The target was adenosylhomocysteinase from Erwiniaceae.

Target sequence: MSDEERIKKLEETVNRLNVETLVLREILGQQIALNNLNYKGKFDDVLEALAKEYAGRGLEEGSNREIHDTIRQYIKYQDPAVD

Starting minibinder: EEEEEEEEEEEEEDEEYFEKEAEFLEDHLEIVDAIQSIIKSLLKILSSSPSGSDAVIKLQKILKKNAGTLKIIRILLKAQLKFVKKFLKKKKKK

Predicted structure:
């Protein structure tokens, strides 16, 4: 088996894992949104506390900015509030 | 008083729903951990490859991005599971 053929097989595996990762993220987002409805927003308080924890660790360190920003994407959307 | 009993029955139905939610979250945590393990193995294989080609570098970038995404998914799944389990712990069925 040539190196080119080996690389192509790795590419196929990596692309499949990439799709699986994206699907998991979409499922997670839908589950979090459903839980916010079921818990009347109480899970948003947990997410906000978690986001503040990563901000307090320093947004410059490691992946903390990316983690913080992603968590905030799941906190109450900017869509018009019902109140 | 009768309304109080009905509220307890509704909480029991919610408890079954949340038990299924906890199982769903645990199952997905196992999937995330399995994929992360596979990604780590693939990155090790690619790092030991002498080819250093653009294709290898591209695959490494994709895998590292996916690993970062899964880390965030795991954090959120664990936070959600902890919240659901804390709620379930307050309710006992026997």
């Amino acid at each position: 088996m040539s190196d080119e053929e080996r690389i192509k097989k790795l590419e196929e595996t990596v692309n499949r894992l990439n799709v699986e990762t994206l699907v998991l993220r979409e499922i997670l987002g839908q589950q979090i949104a459903l839980n916010n409805l079921n818990y009347k927003g109480k899970f948003d308080d947990v997410l906000e506390a978690l986001a503040k924890e990563y901000a307090g660790r320093g947004l410059e360190e490691g992946s903390n900015r990316e983690i913080h920003d992603t968590i905030r994407q799941y906190i109450k959307y900017q869509d018009p509030a019902v109140d | 008083e009768e309304e109080e009993e009905e509220e307890e029955e509704e909480e029991e139905e919610d408890e079954e729903y949340f038990e299924k939610e906890a199982e769903f979250l645990e199952d997905h945590l196992e999937i995330v951990d399995a994929i992360q393990s596979i990604i780590k193995s693939l990155l090790k294989i690619l790092s030991s490859s002498p080819s250093g080609s653009d294709a290898v570098i591209k695959l490494q970038k994709i895998l590292k991005k996916n690993a970062g995404t899964l880390k965030i998914i795991r954090i959120l799944l664990k936070a959600q599971l902890k919240f659901v389990k804390k709620f379930l712990k307050k309710k006992k069925k026997k």

Every structure and binding effect described here was predicted by computation, not measured.

## Candidate 1: Y17M, I35A

Both edits fell in the binder's first helix, where Y17 hydrogen-bonded to target N38 and I35 grazed target L17, E20, T21 and L24.

Affinity was expected to stay about the same, so the starting design remained the parent sequence. M17 made no steady contact, and A35 only brushed target L17 and E20. Neither original side chain appeared essential.

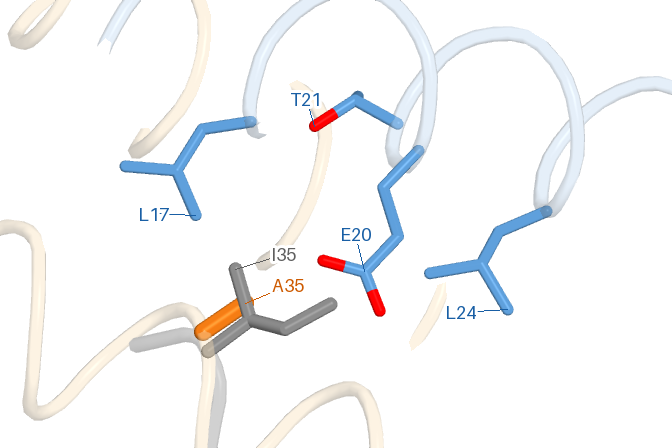
I35A beside target L17, E20, T21 and L24, with the old side chain gray, the new one orange and target residues blue. In every panel, a dashed line is a polar contact in that particular model; the text follows the consensus of the predictions, so the two can differ.

## Candidate 2: F18L, E21Q

In the first helix, F18 rested against target Y39, and E21 hydrogen-bonded to target Q31 and N35.

Predicted affinity hardly moved, and the parent stayed. L18 scarcely reached Y39, Q21 kept only the N35 bond, and binder Q80 gained contact with Q31. These partners are uncharged, which may explain why a neutral amide could replace glutamate.

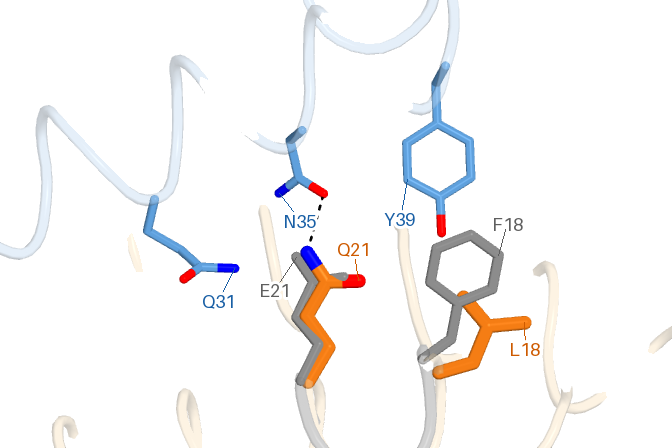
F18L and E21Q with target Q31, N35 and Y39.

## Candidate 3: L76I, Q80K

In the binder's second helix, L76 lay against target L28 and Y74, and Q80 against target F43.

The pair was expected to reduce affinity and was dropped. I76 kept its partners and added target I71, while K80 still touched F43 and hydrogen-bonded to target N35. However, binder E21 lost its bond to target Q31, and binder F24 left target I27. A charge in largely nonpolar surroundings may have been costly, though neither edit was tested alone.

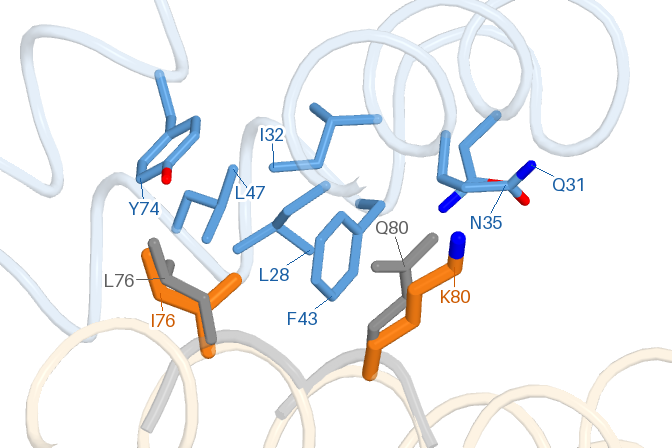
L76I and Q80K among target L28, Q31, I32, N35, F43, L47 and Y74.

## Candidate 4: F24Y, N66F

F24, in the first helix, leaned on target I27 and Q31. N66, in the second, hydrogen-bonded to target N18 and touched T21.

These edits were expected to reduce affinity sharply and were discarded. No reliable complex emerged. Phenylalanine cannot make the N18 bond and may have crowded that site, but the added hydroxyl at 24 could also have contributed.

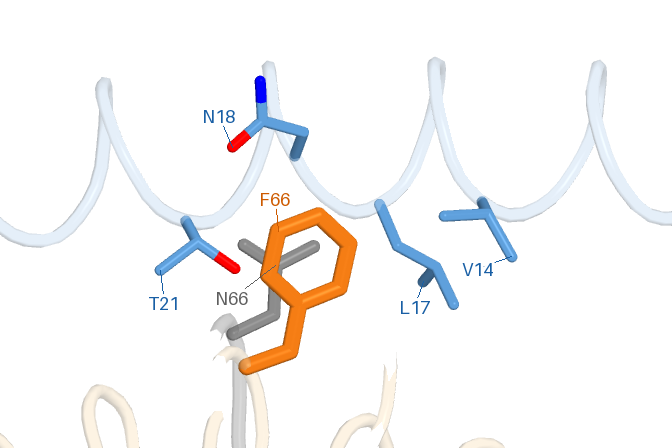
N66F with target V14, L17, N18 and T21.

## Candidate 5: F24Q, I72P

F24 contacted target I27 and Q31, while I72, in the second helix, sat against target E66, I67 and T70.

Little change in affinity was expected, and the parent was retained. Q24 only grazed Q31, and P72 kept I67 and T70. Binder E21 and I73 lost target Q31 and L24, respectively, but binder A55 reached target I7 and binder K71 hydrogen-bonded to target S63. The gains may have offset the losses, although proline usually strains a helix.

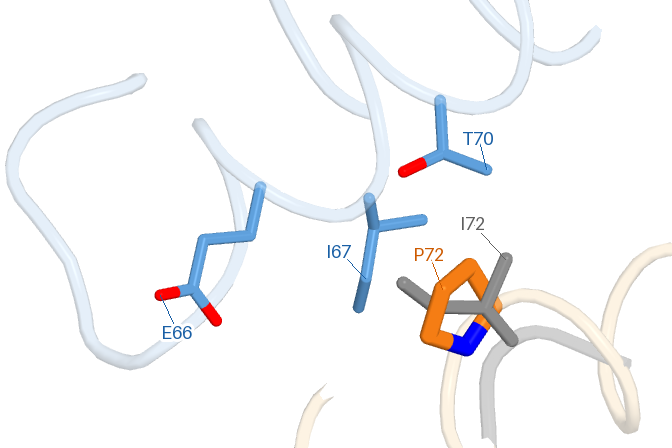
I72P beside target E66, I67 and T70.

## Candidate 6: I38L, F83L

I38, in the first helix, touched target L17. F83, late in the second, nestled among target Y39, K42, F43 and V46.

A reduction in affinity was predicted, so neither edit advanced. L38 kept L17, but L83 held only F43 and V46. Binder Y17 bonded to target N35 and binder F87 reached K42, apparently without making up for the broad aromatic face lost at 83.

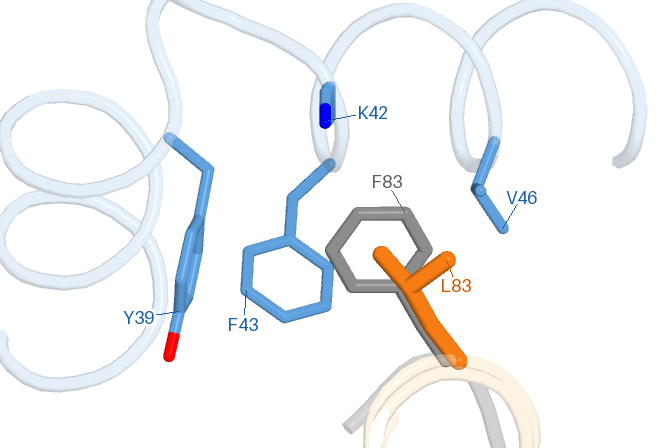
F83L with target Y39, K42, F43 and V46.

## Candidate 7: I73F, L76H

These second-helix neighbours shared target L28, with I73 also touching target L24 and R25, and L76 touching target Y74.

Expected affinity fell steeply, and the candidate was set aside. Its binding position could not be established. A bulky ring at 73, a polar histidine at 76, or both may have disrupted this mostly nonpolar patch.

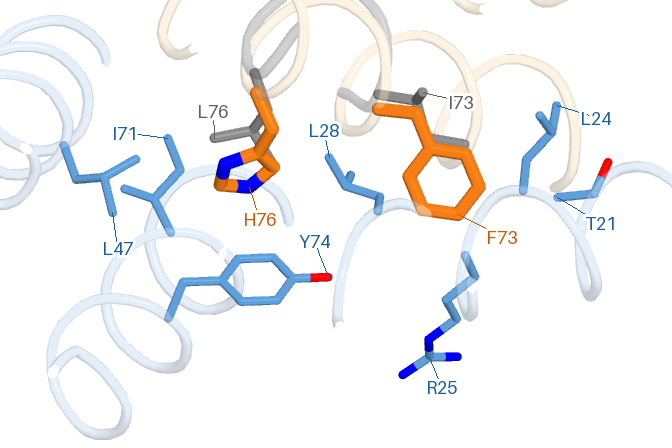
I73F and L76H among target T21, L24, R25, L28, L47, I71 and Y74.

## Candidate 8: A55N, T69H

Along the second helix, A55 skimmed target I7 and E11, and T69 pressed against target T21.

The edits were expected to reduce affinity, leaving the parent in place. N55 just reached I7, while H69 loosely brushed target T21, R25 and E66. Histidine perhaps fitted less snugly than the compact threonine.

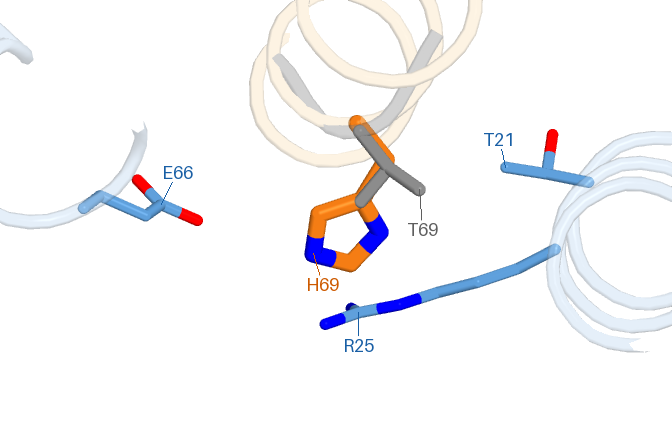
T69H near target T21, R25 and E66.

## Candidate 9: E21Q, I62T

E21 hydrogen-bonded to target Q31 and N35, and I62, in the second helix, covered target V14 and N18.

Affinity was predicted to decline, and the pair was not kept. Q21 made only glancing contacts, and T62 retained V14 alone. Since E21Q had been tolerated in candidate 2, the smaller, more polar residue at 62 was the likelier cause, although Q21 also lost its N35 bond here.

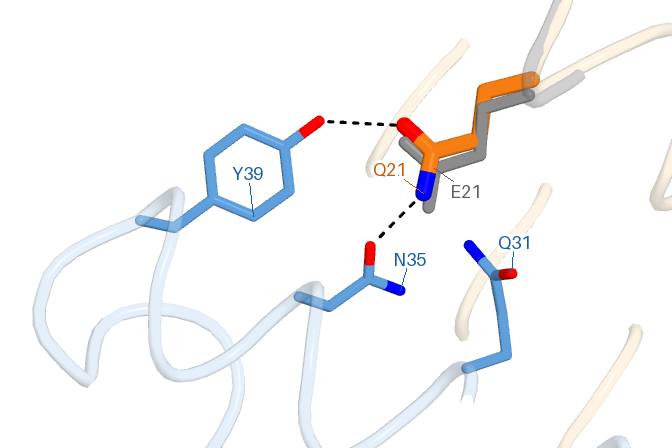
E21Q with target Q31, N35 and Y39.

## Candidate 10: N66D, L77F

In the second helix, N66 hydrogen-bonded to target N18 and touched T21, while L77 rested on target L28.

Together the edits were expected to enhance affinity, and this became the parent sequence. D66 and F77 kept the same partners, while binder V32 gained target L24 and binder Q80 gained target Q31. Aspartate may accept the N18 hydrogen bond more strongly, and phenylalanine may cover L28 more fully, but their contributions could not be separated.

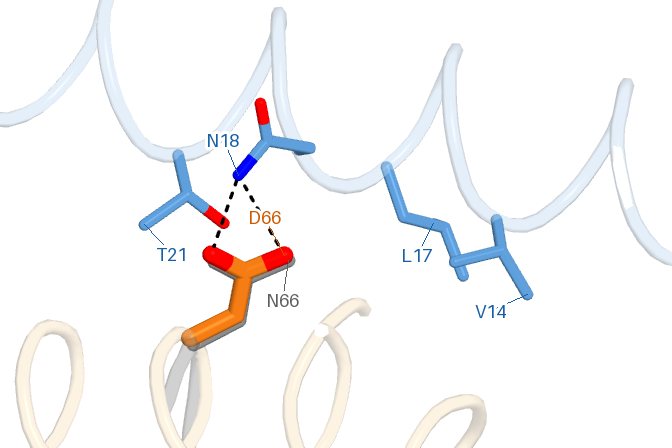
N66D with target V14, L17, N18 and T21.

## Candidate 11: G68M, Q80L

G68, in the second helix, had no lasting target contact. Q80 now touched target Q31, I32 and F43 and hydrogen-bonded to N35.

An enhancement of affinity was expected, and both edits entered the parent. M68 reached target S63, E66 and I67, and L80 settled against I32, N35 and F43. Binder I75 and A79 gained target L50 and F43, respectively. Added nonpolar contact plausibly outweighed the lost hydrogen bond, and replacing glycine may have steadied the helix.

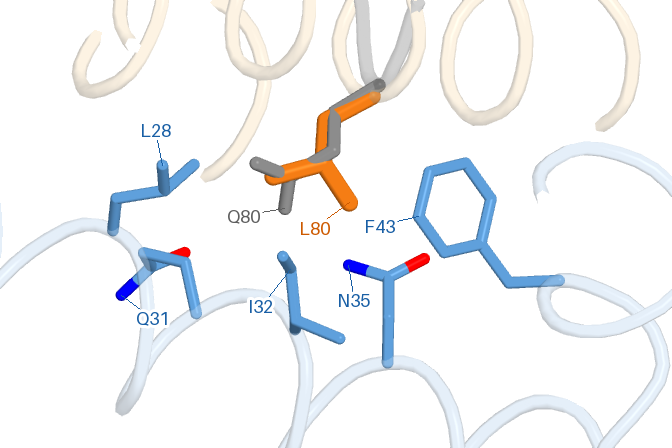
Q80L among target L28, Q31, I32, N35 and F43.

## Candidate 12: F24L, L59M

F24 lay against target I27 and Q31, and L59, early in the second helix, against target L10, E11 and V14.

Predicted affinity was essentially unchanged, so the parent stood. L24 barely reached Q31, again suggesting that the ring at 24 was dispensable. M59, flexible and nonpolar, preserved the leucine's contacts.

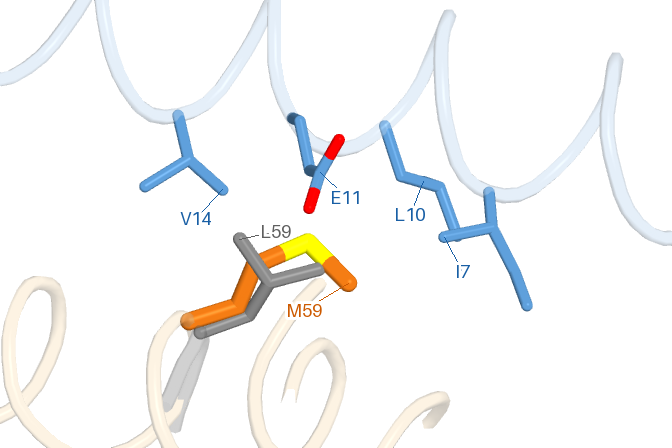
L59M with target I7, L10, E11 and V14.

## Candidate 13: Y17L, V84L

By now Y17 only brushed target L34 and N38. V84, late in the second helix, grazed target N35.

This pair was expected to enhance affinity and was carried forward as the parent. L17 of the binder had no steady contact, whereas L84 reached target Y39. Leucine's extra length and preference for helices offered a plausible explanation, though V84L was not tested alone.

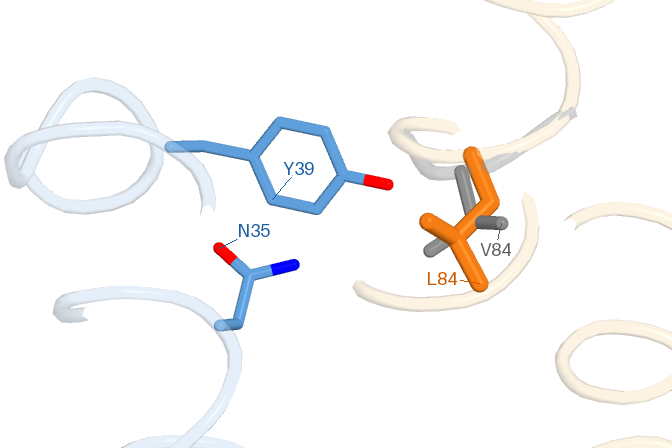
V84L beside target N35 and Y39.

## Candidate 14: L70Y, L80M

In the second helix, L70 touched target T21, and L80 touched target I32, N35 and F43.

A large reduction in affinity was expected, and the edits were abandoned. The binder had no dependable placement. Tyrosine may have been too bulky near T21, or methionine may have fitted less well than branched leucine.

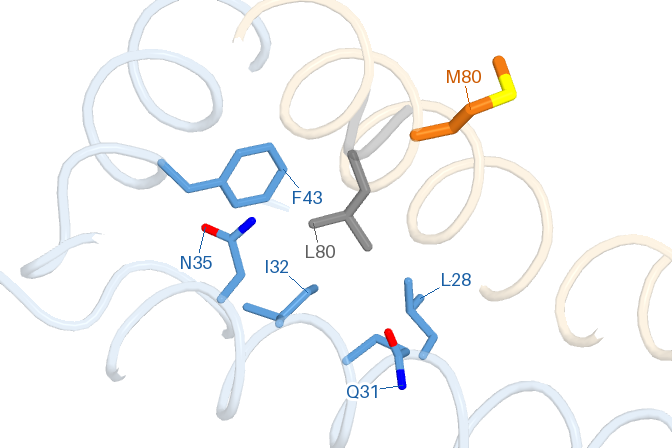
L80M, overlaid on the parent's pose, with target L28, Q31, I32, N35 and F43.

## Candidate 15: L59F, I73V

L59 contacted target L10, E11 and V14, and I73 contacted target L24, R25 and L28.

The combination was expected to reduce affinity greatly, so the parent remained. No trustworthy complex was obtained. A rigid ring at 59 may have clashed where methionine had fitted, although a cost from shortening 73 could not be excluded.

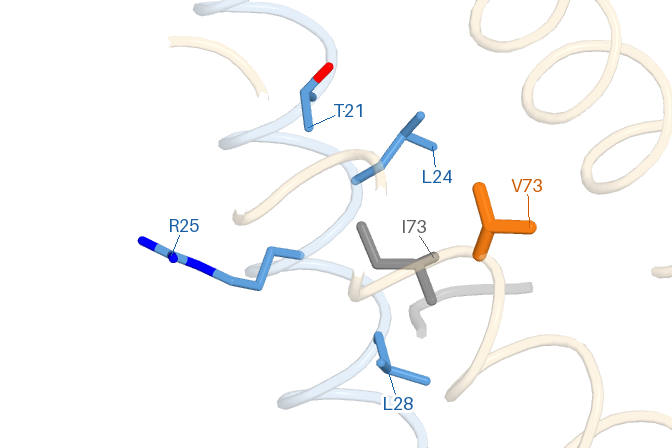
I73V, overlaid on the parent's pose, with target T21, L24, R25 and L28.

## Candidate 16: L46I, M68L

L46, late in the first helix, lightly touched target L10. M68 lay along target S63 and E66.

Predicted affinity dropped drastically, and neither edit was kept. The binding arrangement was uncertain, and the earlier contacts did not explain so large an effect. Altered branching at either position might have disturbed the fit.

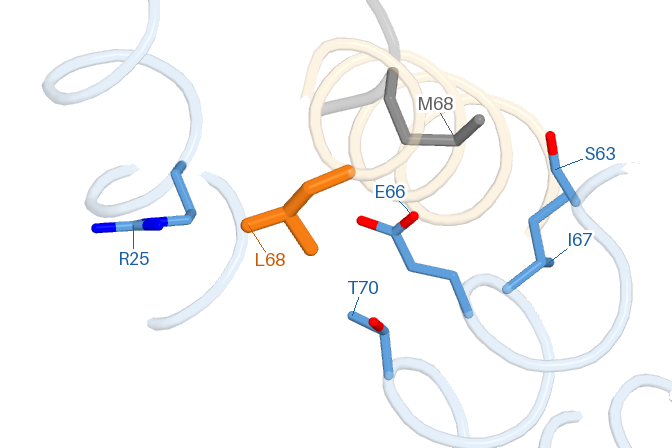
M68L, overlaid on the parent's pose, with target R25, S63, E66, I67 and T70.

## Candidate 17: I38Q, F87Q

I38 rested on target L17, and F87, near the binder's C-terminus, on target Y39.

No appreciable change in affinity was expected, and the parent was kept. Both glutamines maintained those contacts, and Q38 added a hydrogen bond to target R16. Binder I35 and L80 gained target E20 and Q31, respectively. These sites seemed exposed enough to accept polar side chains.

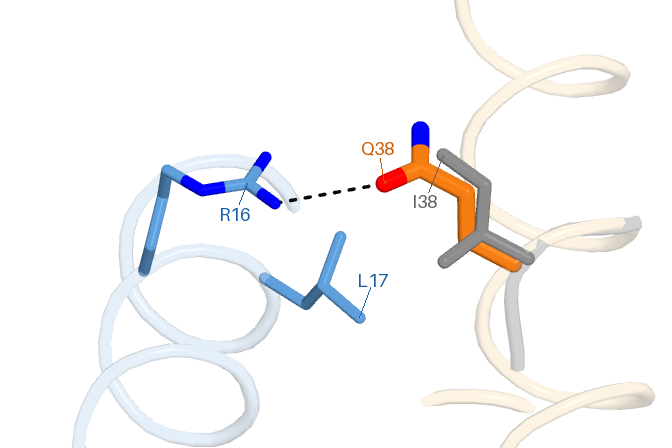
I38Q with target R16 and L17.

## Candidate 18: A55T, A67Q

In the second helix, A55 skimmed target I7 and E11, while A67 had no steady contact.

Expected affinity held level, so neither edit was adopted. T55 settled against I7, Q67 stayed clear of the target, and binder L80 reached target Q31. The added contacts were apparently too minor to matter.

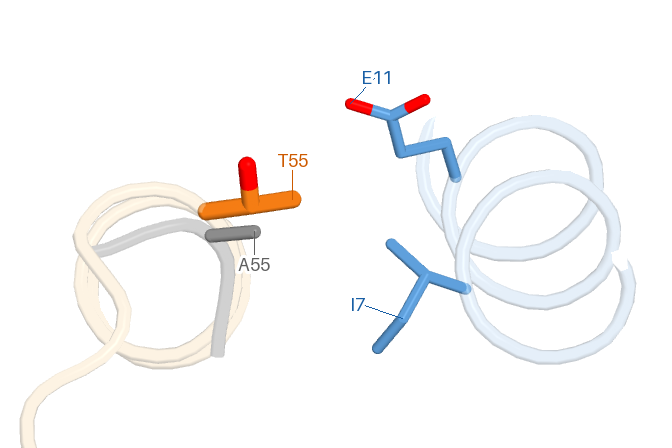
A55T beside target I7 and E11.

## Candidate 19: L42Q, I73T

L42, in the first helix, grazed target L10, T13, V14 and L17. I73 sat against target L24, R25 and L28.

Affinity was expected to remain similar, and the parent stayed. Q42 met T13, and T73 kept only L28. In possible compensation, binder E21 hydrogen-bonded to target Y39, and binder I39 and T69 reached target L17 and R25, respectively. Tolerance of a smaller residue at 73 pointed toward L59F as the problem in candidate 15.

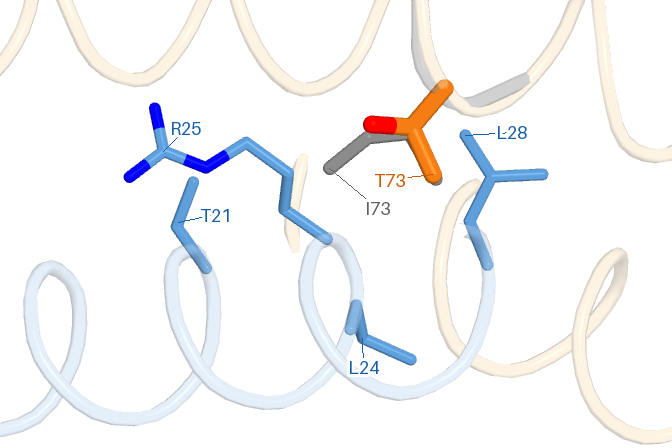
I73T with target T21, L24, R25 and L28.

## The resulting design

Candidate 13 was the best overall, carrying Y17L, N66D, G68M, L77F, Q80L and V84L. Its interface was confidently modelled, and the edits together were expected to enhance affinity greatly over the start.

Final sequence: EEEEEEEEEEEEEDEELFEKEAEFLEDHLEIVDAIQSIIKSLLKILSSSPSGSDAVIKLQKILKKDAMTLKIIRILFKALLKFLKKFLKKKKKK

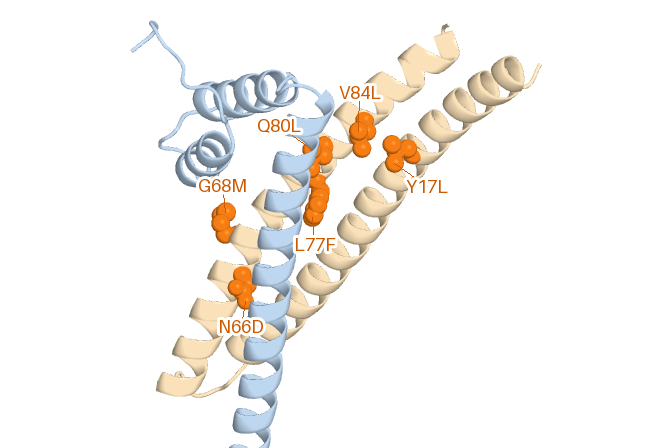
The final complex, with the target pale blue, the binder pale orange and the changed side chains as orange spheres.

## What the predictions favored

The binder's second helix carried most of the interface. The predictions favored aliphatic side chains at binder 59, 62 and 63 against target V14, with methionine acceptable at 59. They favored a small hydrogen-bonding residue at 66 facing target N18, and threonine at 69 and leucine at 70 against target T21.

Further along, the favored binder residues were mainly nonpolar: M68 beside target S63 and E66; I73, L76 and F77 around target L28; L80 against target I32 and F43; and F83 and L84 at target Y39. Binder positions 17, 24, 35, 38 and 87 were more forgiving.

Because edits came in pairs, the cautions were tentative. The predictions argued against aromatic rings at binder 59, 66, 70 and 73, histidine at 69 or 76, lysine or methionine at 80, smaller residues at 62 or 83, and combining L46I with M68L.